# Designing a helical minibinder for a Bradyrhizobium response regulator

A surface that mixes oily and charged side chains poses two problems at once: a binder must cover the nonpolar groups while leaving the nearby charges with water or a suitable partner. Here the surface belongs to a response regulator transcription factor from Bradyrhizobium, possibly a single domain of it, and the binder has 89 residues. Every structure and binding outcome described here is computed rather than measured.

Target sequence: MRAIFSGEALRSRQGTADDLCGFELHLECNRRGTSVRILVVEDDVLIREFMVEALREEGFDVIHASNGEEALQWCRRKVADVLVTDVKLPGGIDGWQIAERCREHDADLPVIYTTGFSPVQPRPVPGSVLMQKPYHPDEIVSAIRKATEGRSA

Starting binder: PSPLLKKQIEVYEKSSELLEKLKERFEGKSMDIETLKVLVDGLKEFVQRFISAVNRIIAESDNPTDDEYIGVAYLYELLEQIKEFQKEV

Predicted starting complex, target first:
Amino acid sequence: MRAIFSGEALRSRQGTADDLCGFELHLECNRRGTSVRILVVEDDVLIREFMVEALREEGFDVIHASNGEEALQWCRRKVADVLVTDVKLPGGIDGWQIAERCREHDADLPVIYTTGFSPVQPRPVPGSVLMQKPYHPDEIVSAIRKATEGRSA
Amino acid sequence: PSPLLKKQIEVYEKSSELLEKLKERFEGKSMDIETLKVLVDGLKEFVQRFISAVNRIIAESDNPTDDEYIGVAYLYELLEQIKEFQKEV
């Protein structure tokens, strides 16, 4: 049974429900209509787990990829509202290429890059954010909220 | 169990798992120390925020269960373990 806790009980406590949205107790944290979906591309399994948990705490729907090939599969489906991607990734596809390819499918896709070093030849897509590691999870959350301001409220 | 208690258990188990993985990376020197500090601090703040939210819900509840109070005690103990590890890093 996909017993999503009924919104009936939680809606009567809207203010309290906001406190618990990121803890997946609120029905309004579902995948469509009200939930912002983040594609996270990060090859370190532990860093990825922390990012996923931090974003879910804030009520985001999170999909993740460990490499560029997985990321591009998600981009082609146009299911993400925000891309958060490491610049350097294993394999032949880096974060610059991921963002460029995703923007071919969604020209206005907000993009946040994360990088361990100052990039020698950065290729950020227009309007993107570049964030240097190490970053606190709250910094990513803040950047996402800024990038999604003004989208359907 | 209530939805709140189920969430308390879930958060406790996941946060304990993440703490143990951070300790493994620290002991094995397999993660940059500055990244490790940021993740430990993030875990600490996450558990703190969750405890605050749970306490607020319990305070507003007509009939909180003993298990919900016990769950909070476990969360506080976990928070102390995170703080102790933070001192090592």

The site combines exposed aromatic rings, the target's Phe23 and Phe50, with acids such as its Asp19, Glu49, Glu57 and Asp138. The binder meets it mainly with helices 1 and 2. Each candidate is made from, and compared with, the best design so far, called the parent. Residues belong to the binder unless identified as the target's.

## Helix 2 and the neighboring face of helix 1

The first candidate changes Gln48 to Lys, at a helix 2 position with no steady target contact. This mutation is predicted to boost binding, and the candidate becomes the parent. Lys48 finds no partner either, but the binder shifts, and Glu45 loses both its hydrogen bond to the target's His136 and its proximity to the target's Asp138. Relief of that repulsion may help, though the effect would be indirect.

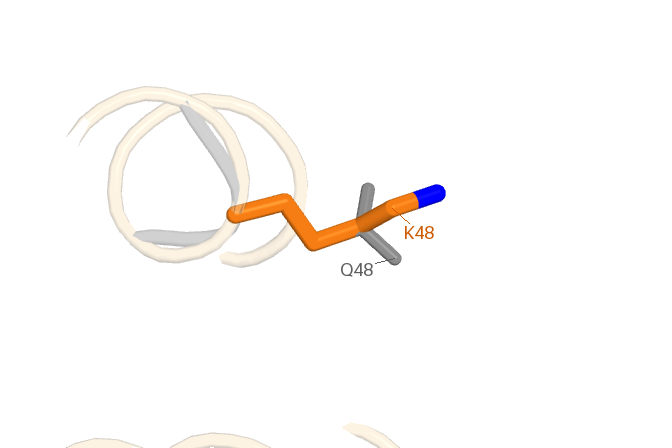
Gln48 to Lys, with the old binder laid onto the new pose and no target residue close enough to draw; close-ups show old side chains in gray, new ones in orange and target residues in blue. These views use one predicted model apiece and draw its polar contacts as dashes; some don't hold up in repeat predictions, and the text doesn't count them.

The next candidate combines Pro3 to His, Leu18 to Phe and Arg49 to Met. Pro3 grazes the target's Ser12, and Leu18 rests against the target's Glu49 and Phe50. Arg49 lies on the target's Phe23 and forms salt bridges with its Glu57 and Asp138. The combination is predicted to diminish binding sharply. No reliable placement emerges, and this candidate alone cannot show which mutation is responsible.

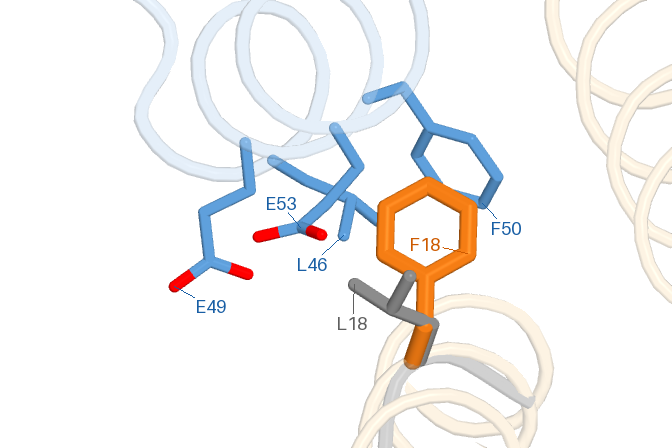
Leu18 to Phe, laid onto the parent's pose, beside the target's Leu46, Glu49, Phe50 and Glu53.

Val38, in helix 2, sits against the target's Pro134 and Tyr135. Changing Val38 to Ile is predicted to diminish binding. The longer side chain also reaches the target's His136, but Asp41 loses its hydrogen bond to that histidine. The added contact may not repay the disturbance in this setting.

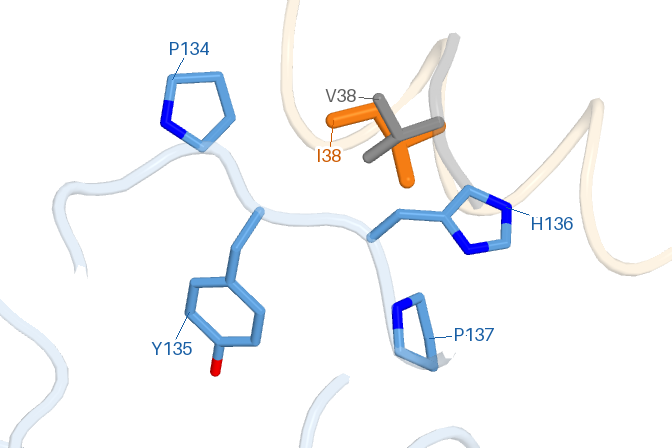
Val38 to Ile beside the target's Pro134, Tyr135, His136 and Pro137.

## Helix 1 and the target's glutamates

Lys14 lies against the target's Glu53. When a candidate changes Lys14 to Ile, the prediction is greatly diminished binding. Ile14 hardly reaches the glutamate, the binder shifts, and Leu18 leaves the target's Glu49. A flexible, positive side chain plausibly suits this acidic patch in the present pose better than a short, branched hydrocarbon.

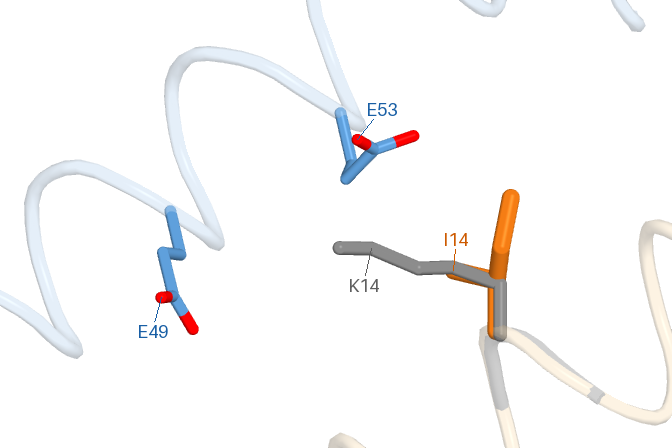
Lys14 to Ile near the target's Glu49 and Glu53.

Further along, Lys21 contacts the target's Leu46 and forms a salt bridge with its Glu49. The mutation Lys21 to Gly is predicted to diminish binding. Glycine only brushes the leucine, and as the binder moves, Arg49 loses its salt bridge to the target's Glu57, which Lys7 now engages. The cost may lie in this rearrangement as much as in the missing side chain.

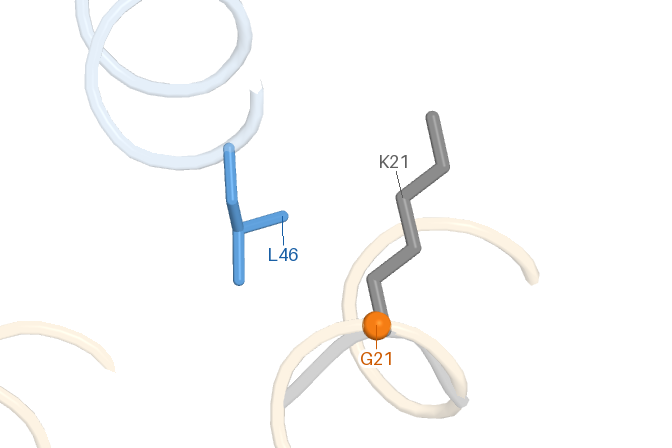
Lys21 to Gly near the target's Leu46, with the old binder laid onto the new pose.

## Along the binding face of helix 2

Asp41 to His, Gly42 to Ala and Glu68 to Pro come together. Asp41 hydrogen bonds to the target's His136, Gly42 skims that residue and the adjacent Pro137, and Glu68 in helix 3 has no steady contact. Predicted binding is essentially unchanged, so the parent stays. Ala42 now meets the proline, while His41 gives up the hydrogen bond and Arg49 parts from the target's Asp138. Gains and losses may cancel.

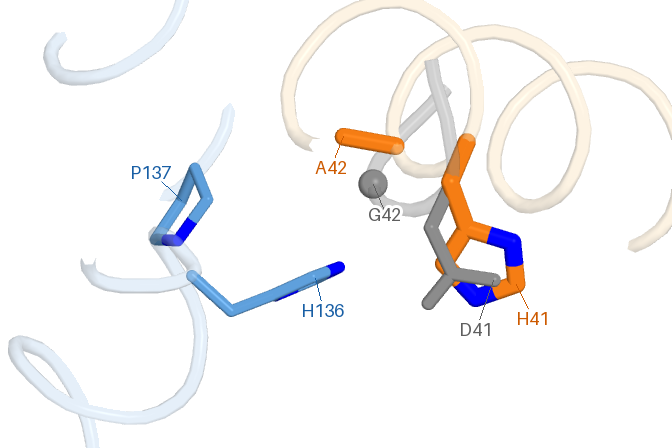
Gly42 to Ala and Asp41 to His beside the target's His136 and Pro137.

Near the end of helix 2, Ile57 touches the target's Gly15, Asp19 and Leu20. Changing Ile57 to Tyr leaves predicted binding about the same. The tyrosine merely grazes the target's Arg13, while Lys14 gains a salt bridge to the target's Glu49. Either the isoleucine contributes little or its loss is offset.

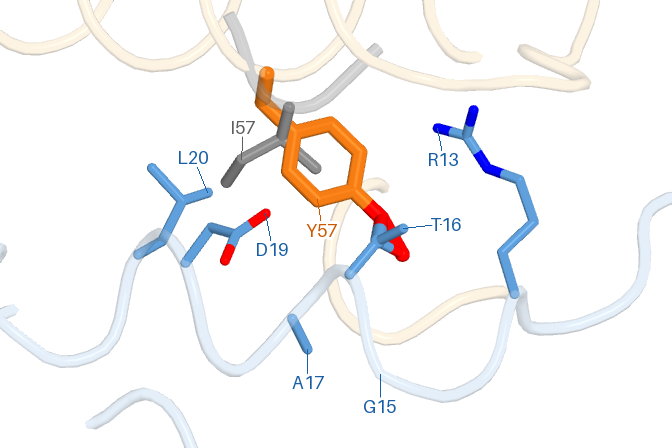
Ile57 to Tyr near the target's Arg13, Gly15, Asp19 and Leu20.

Arg49 to Met is now tested alone, replacing the residue that spans the target's Phe23, Glu57 and Asp138. It is predicted to diminish binding severely, and again the binder cannot be placed with confidence. Methionine offers a long nonpolar chain but no charge, suggesting that pairing with the acids is what matters. This mutation would suffice to explain the earlier result with His3 and Phe18, whose own effects remain unknown.

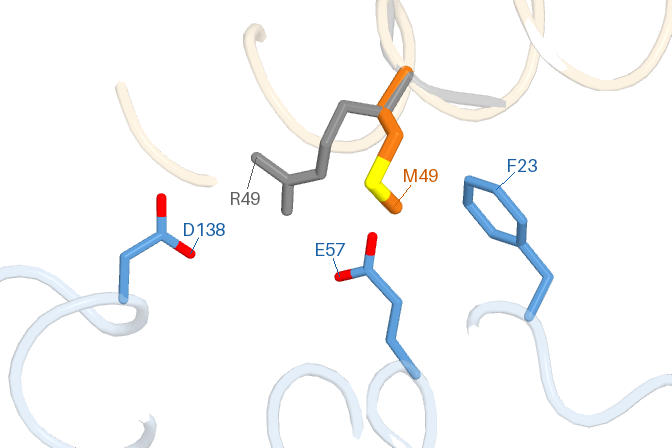
Arg49 to Met, laid onto the parent's pose, beside the target's Phe23, Glu57 and Asp138.

Another candidate joins Val38 to Ile, Gly42 to Phe and Val47 to Met. Val38 contacts the target's Pro134 and Tyr135, Gly42 lies lightly against its His136 and Pro137, and Val47 has no steady partner. Together they are predicted to boost binding, and all three pass into the new parent.

Phe42 nestles against the target's Phe50, Ala54 and Pro137, Ile38 adds the target's His136, and Met47 makes no steady contact. Elsewhere, Lys14 pairs with the target's Glu49 and Asp67 hydrogen bonds to its Ser6, while the links from Asp41 to the target's His136 and from Arg49 to its Asp138 disappear. A ring filling the space left by glycine is an attractive explanation, but this candidate cannot apportion credit.

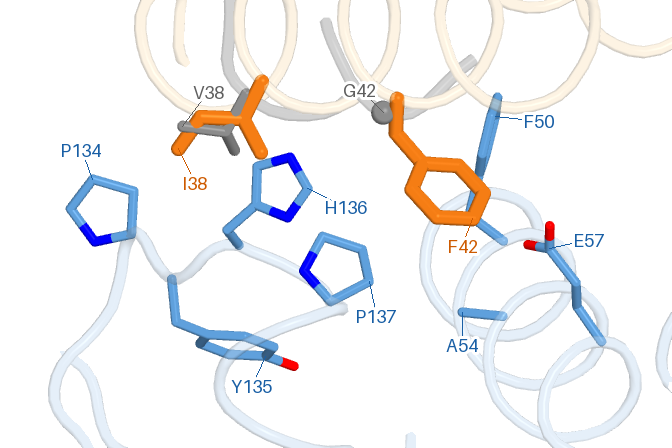
Val38 to Ile and Gly42 to Phe among the target's Phe50, Ala54, Pro134, Tyr135, His136 and Pro137.

Arg56 forms a salt bridge with the target's Asp19. With Arg56 to Lys, predicted binding holds roughly steady and the parent is retained. Lysine makes only glancing contact with the aspartate, and Asp67 releases the target's Ser6. Both interactions therefore appear dispensable.

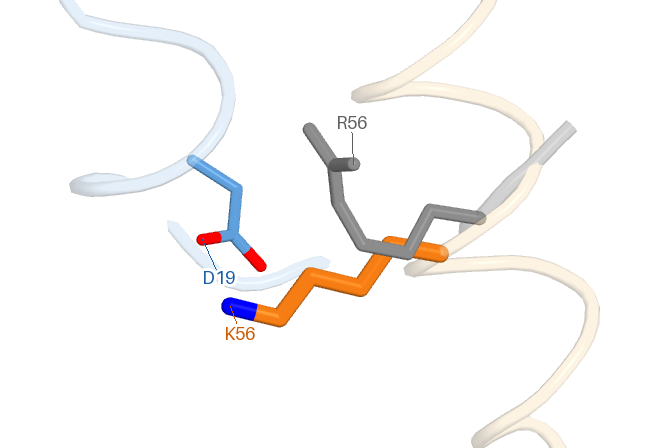
Arg56 to Lys beside the target's Asp19.

The following candidate carries Phe42 to Ile, Arg56 to Met and Glu60 to Gln. Phe42 adjoins the target's Phe50, Ala54 and Pro137, Arg56 pairs with its Asp19, and Glu60 has no steady contact in this parent. The set is predicted to diminish binding. Ile42 exchanges the target's Ala54 for His136, and neither Met56 nor Gln60 holds a partner. The binder shifts, drawing Phe46 and Phe50 off the target's Phe23. That lost aromatic packing may be the cost, although no single mutation can be blamed yet.

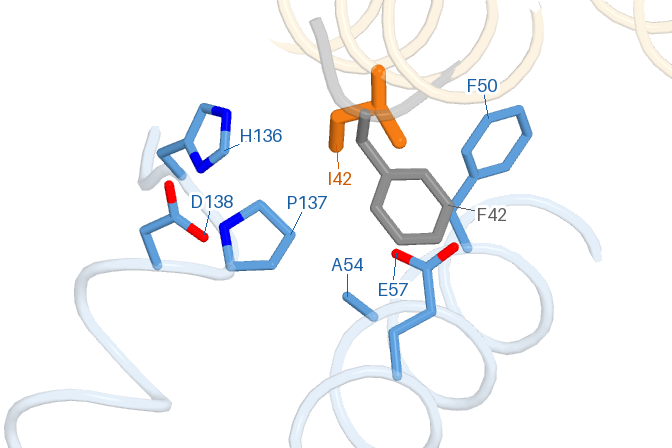
Phe42 to Ile near the target's Phe50, Ala54, His136 and Pro137.

## Helix 1 beside the target's Leu46

Lys21 still touches the target's Leu46 and pairs with its Glu49. In this parent, Lys21 to Gly is predicted to boost binding, and it is carried forward. Gly21 again scarcely meets the leucine, but this time the pose and the other contacts hold. Perhaps the remodeled helix 2 steadies the binder enough to make the lysine unnecessary. The contacts do not explain why its removal is an actual gain.

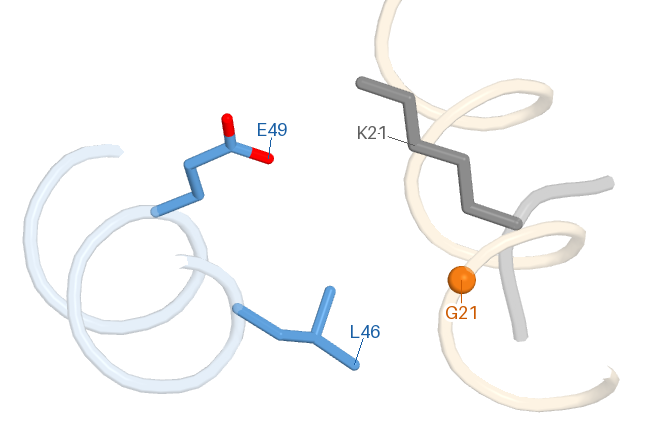
Lys21 to Gly beside the target's Leu46 and Glu49.

## The end of helix 2 and the start of helix 3

Ile57 now rests against the target's Thr16 and Leu20. Repeating Ile57 to Tyr makes no appreciable difference to predicted binding. The ring only skims those residues and the target's Asp19, while a shift brings Leu39 onto the target's Pro137. The extra bulk seems to find no snug pocket.

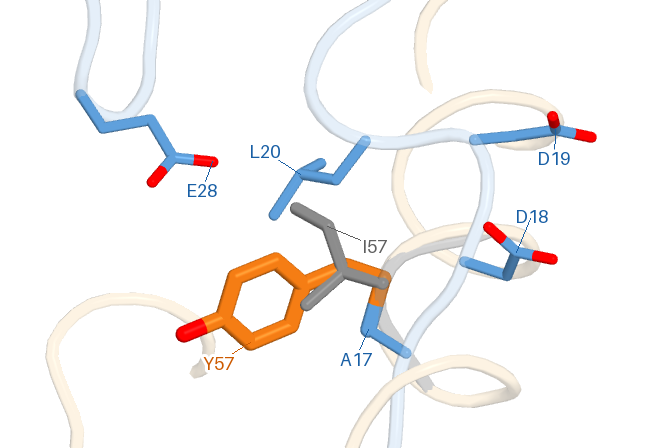
Ile57 to Tyr near the target's Asp19 and Leu20, with the old binder laid onto the new pose.

Next, Ile57 to Tyr is accompanied by Ser52 to Ala and Tyr76 to Glu, both at positions without steady target contacts. Binding is predicted to stay level with the parent's. Tyr57 brushes the target's Leu20, the other two remain unengaged, and Arg56 loses its salt bridge to the target's Asp19 as the pose shifts. This end of the interface appears forgiving.

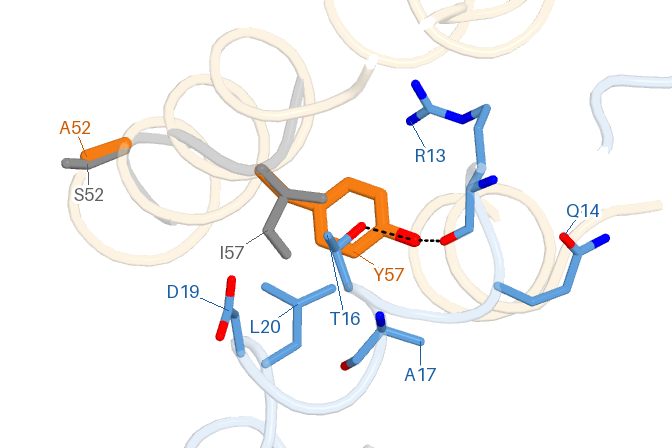
Ile57 to Tyr and Ser52 to Ala, with the target's Thr16, Asp19 and Leu20 drawn and the old binder laid onto the new pose.

Asp66, in helix 3, has no steady target contact. The mutation Asp66 to Glu is predicted to be neutral. Although the pose shifts, the longer side chain keeps the same charge and gains no partner, which probably accounts for the result.

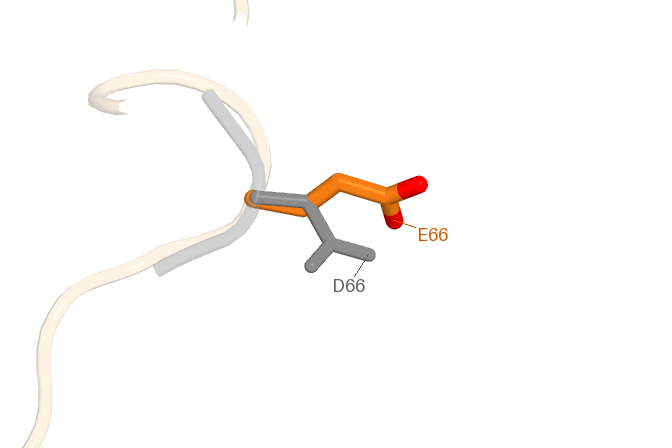
Asp66 to Glu, with the old binder laid onto the new pose and no target residue close enough to draw.

## The middle of helix 2

Phe42 to Ile is now made alone, replacing the ring that touches the target's Phe50, Ala54 and Pro137. It is predicted to diminish binding greatly. Ile42 keeps the target's Phe50 and Pro137 and adds His136, but misses Ala54. The binder also moves, separating Phe46 from the target's Glu57. Since both side chains are nonpolar, the reach and flat shape of phenylalanine probably matter more than hydrophobicity alone.

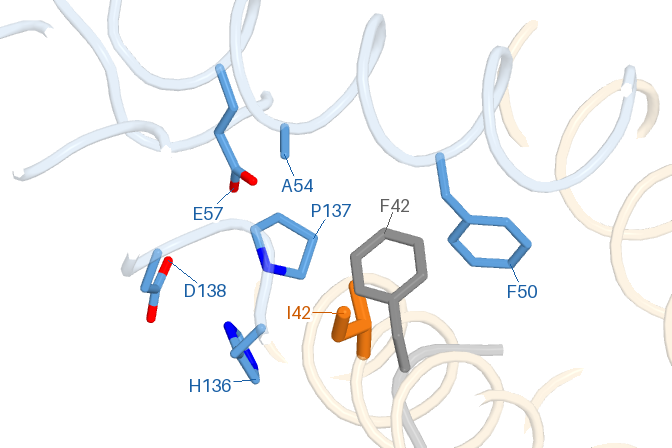
Phe42 to Ile among the target's Phe50, Ala54, Glu57, His136 and Pro137.

## Helix 1 and the margins of the site

A further candidate combines Lys14 to Ile, Ile57 to Tyr and Tyr76 to Glu. Lys14 contacts the target's Glu53, Ile57 touches its Thr16 and Leu20, and Tyr76 has no steady partner. Predicted binding changes little, and the parent stands. In a shifted pose, Ile14 stays against the target's Glu53, Tyr57 reaches its Leu25 and Tyr12 meets its Phe5. Ala53 and Arg56 lose their target partners, and Glu76 gains none. The cost of Ile14 thus seems to depend on context, perhaps on whether its contact with the glutamate survives.

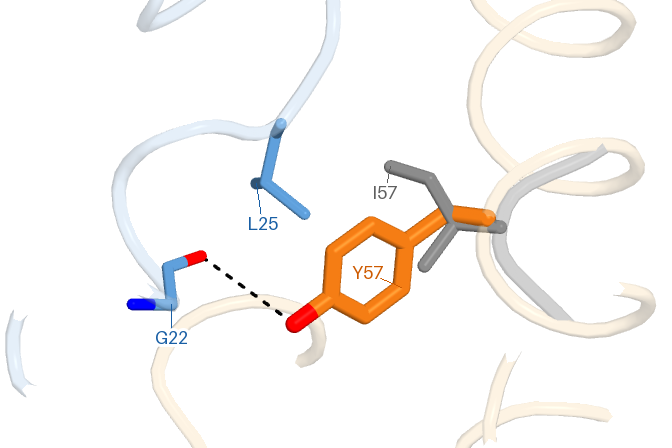
Ile57 to Tyr near the target's Gly22 and Leu25, with the old binder laid onto the new pose.

Ser2, in the loop before helix 1, makes no steady target contact. For Ser2 to Thr, the prediction is virtually unaltered binding. Thr2 remains unengaged, while a shift brings Tyr12 onto the target's Phe5 and takes Lys7 off its Leu25, possibly an even trade.

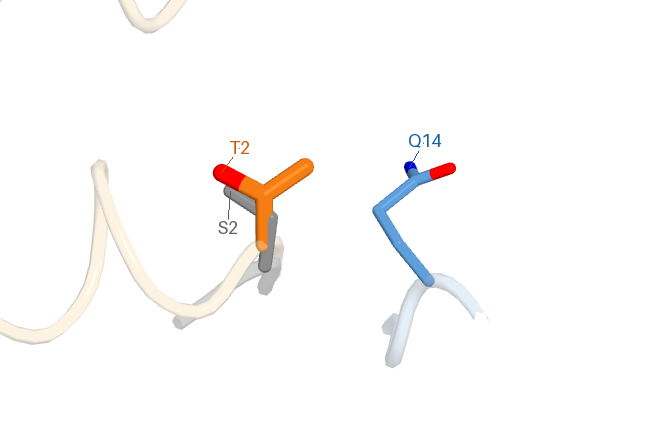
Ser2 to Thr near the target's Gln14, with the old binder laid onto the new pose.

## What the target wants from a binder

The best design carries Lys21 to Gly, Val38 to Ile, Gly42 to Phe, Val47 to Met and Gln48 to Lys. It is predicted to boost binding greatly over the starting design, and its interface is modeled with confidence.

Final binder: PSPLLKKQIEVYEKSSELLEGLKERFEGKSMDIETLKILVDFLKEFMKRFISAVNRIIAESDNPTDDEYIGVAYLYELLEQIKEFQKEV

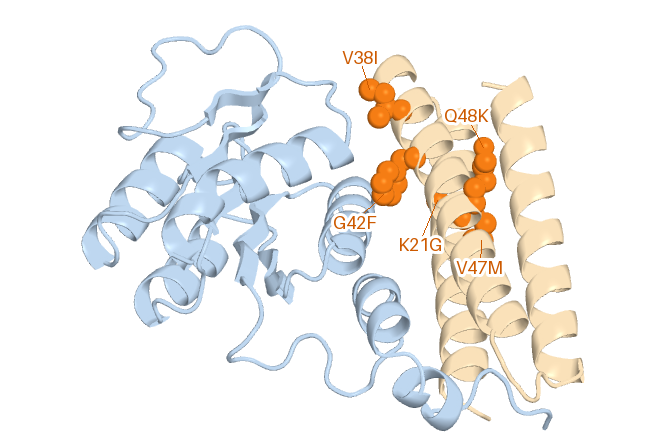
The final complex, with the target in pale blue, the binder in pale orange and side chains that differ from the start as orange spheres.

The predictions favor nonpolar cover for both of the target's exposed rings. Leu18, Leu22, Leu39, Phe42 and Leu43 surround the target's Phe50, while Phe46, Arg49, Phe50 and Ala53 enclose its Phe23. Most of these positions are untested individually. The clearest preferences are for an aromatic ring at 42, reaching the target's Ala54 and Pro137, and for a long, positive side chain at 49, paired with its Glu57. At the rim, Arg25 pairs with the target's Asp44, and lysine is the safer choice at 14, beside its Glu53.

Positions 56 and 57 tolerate the lysine and tyrosine tried there, without predicted gain. Lys48 is favored despite lacking a direct contact, whereas Ile38 and Gly21 belong to the best design only in company with the other mutations. The predictions argue against removing the charge at 49, replacing the ring at 42 with a branched aliphatic side chain, and assuming that a mutation will behave the same way in a different parent.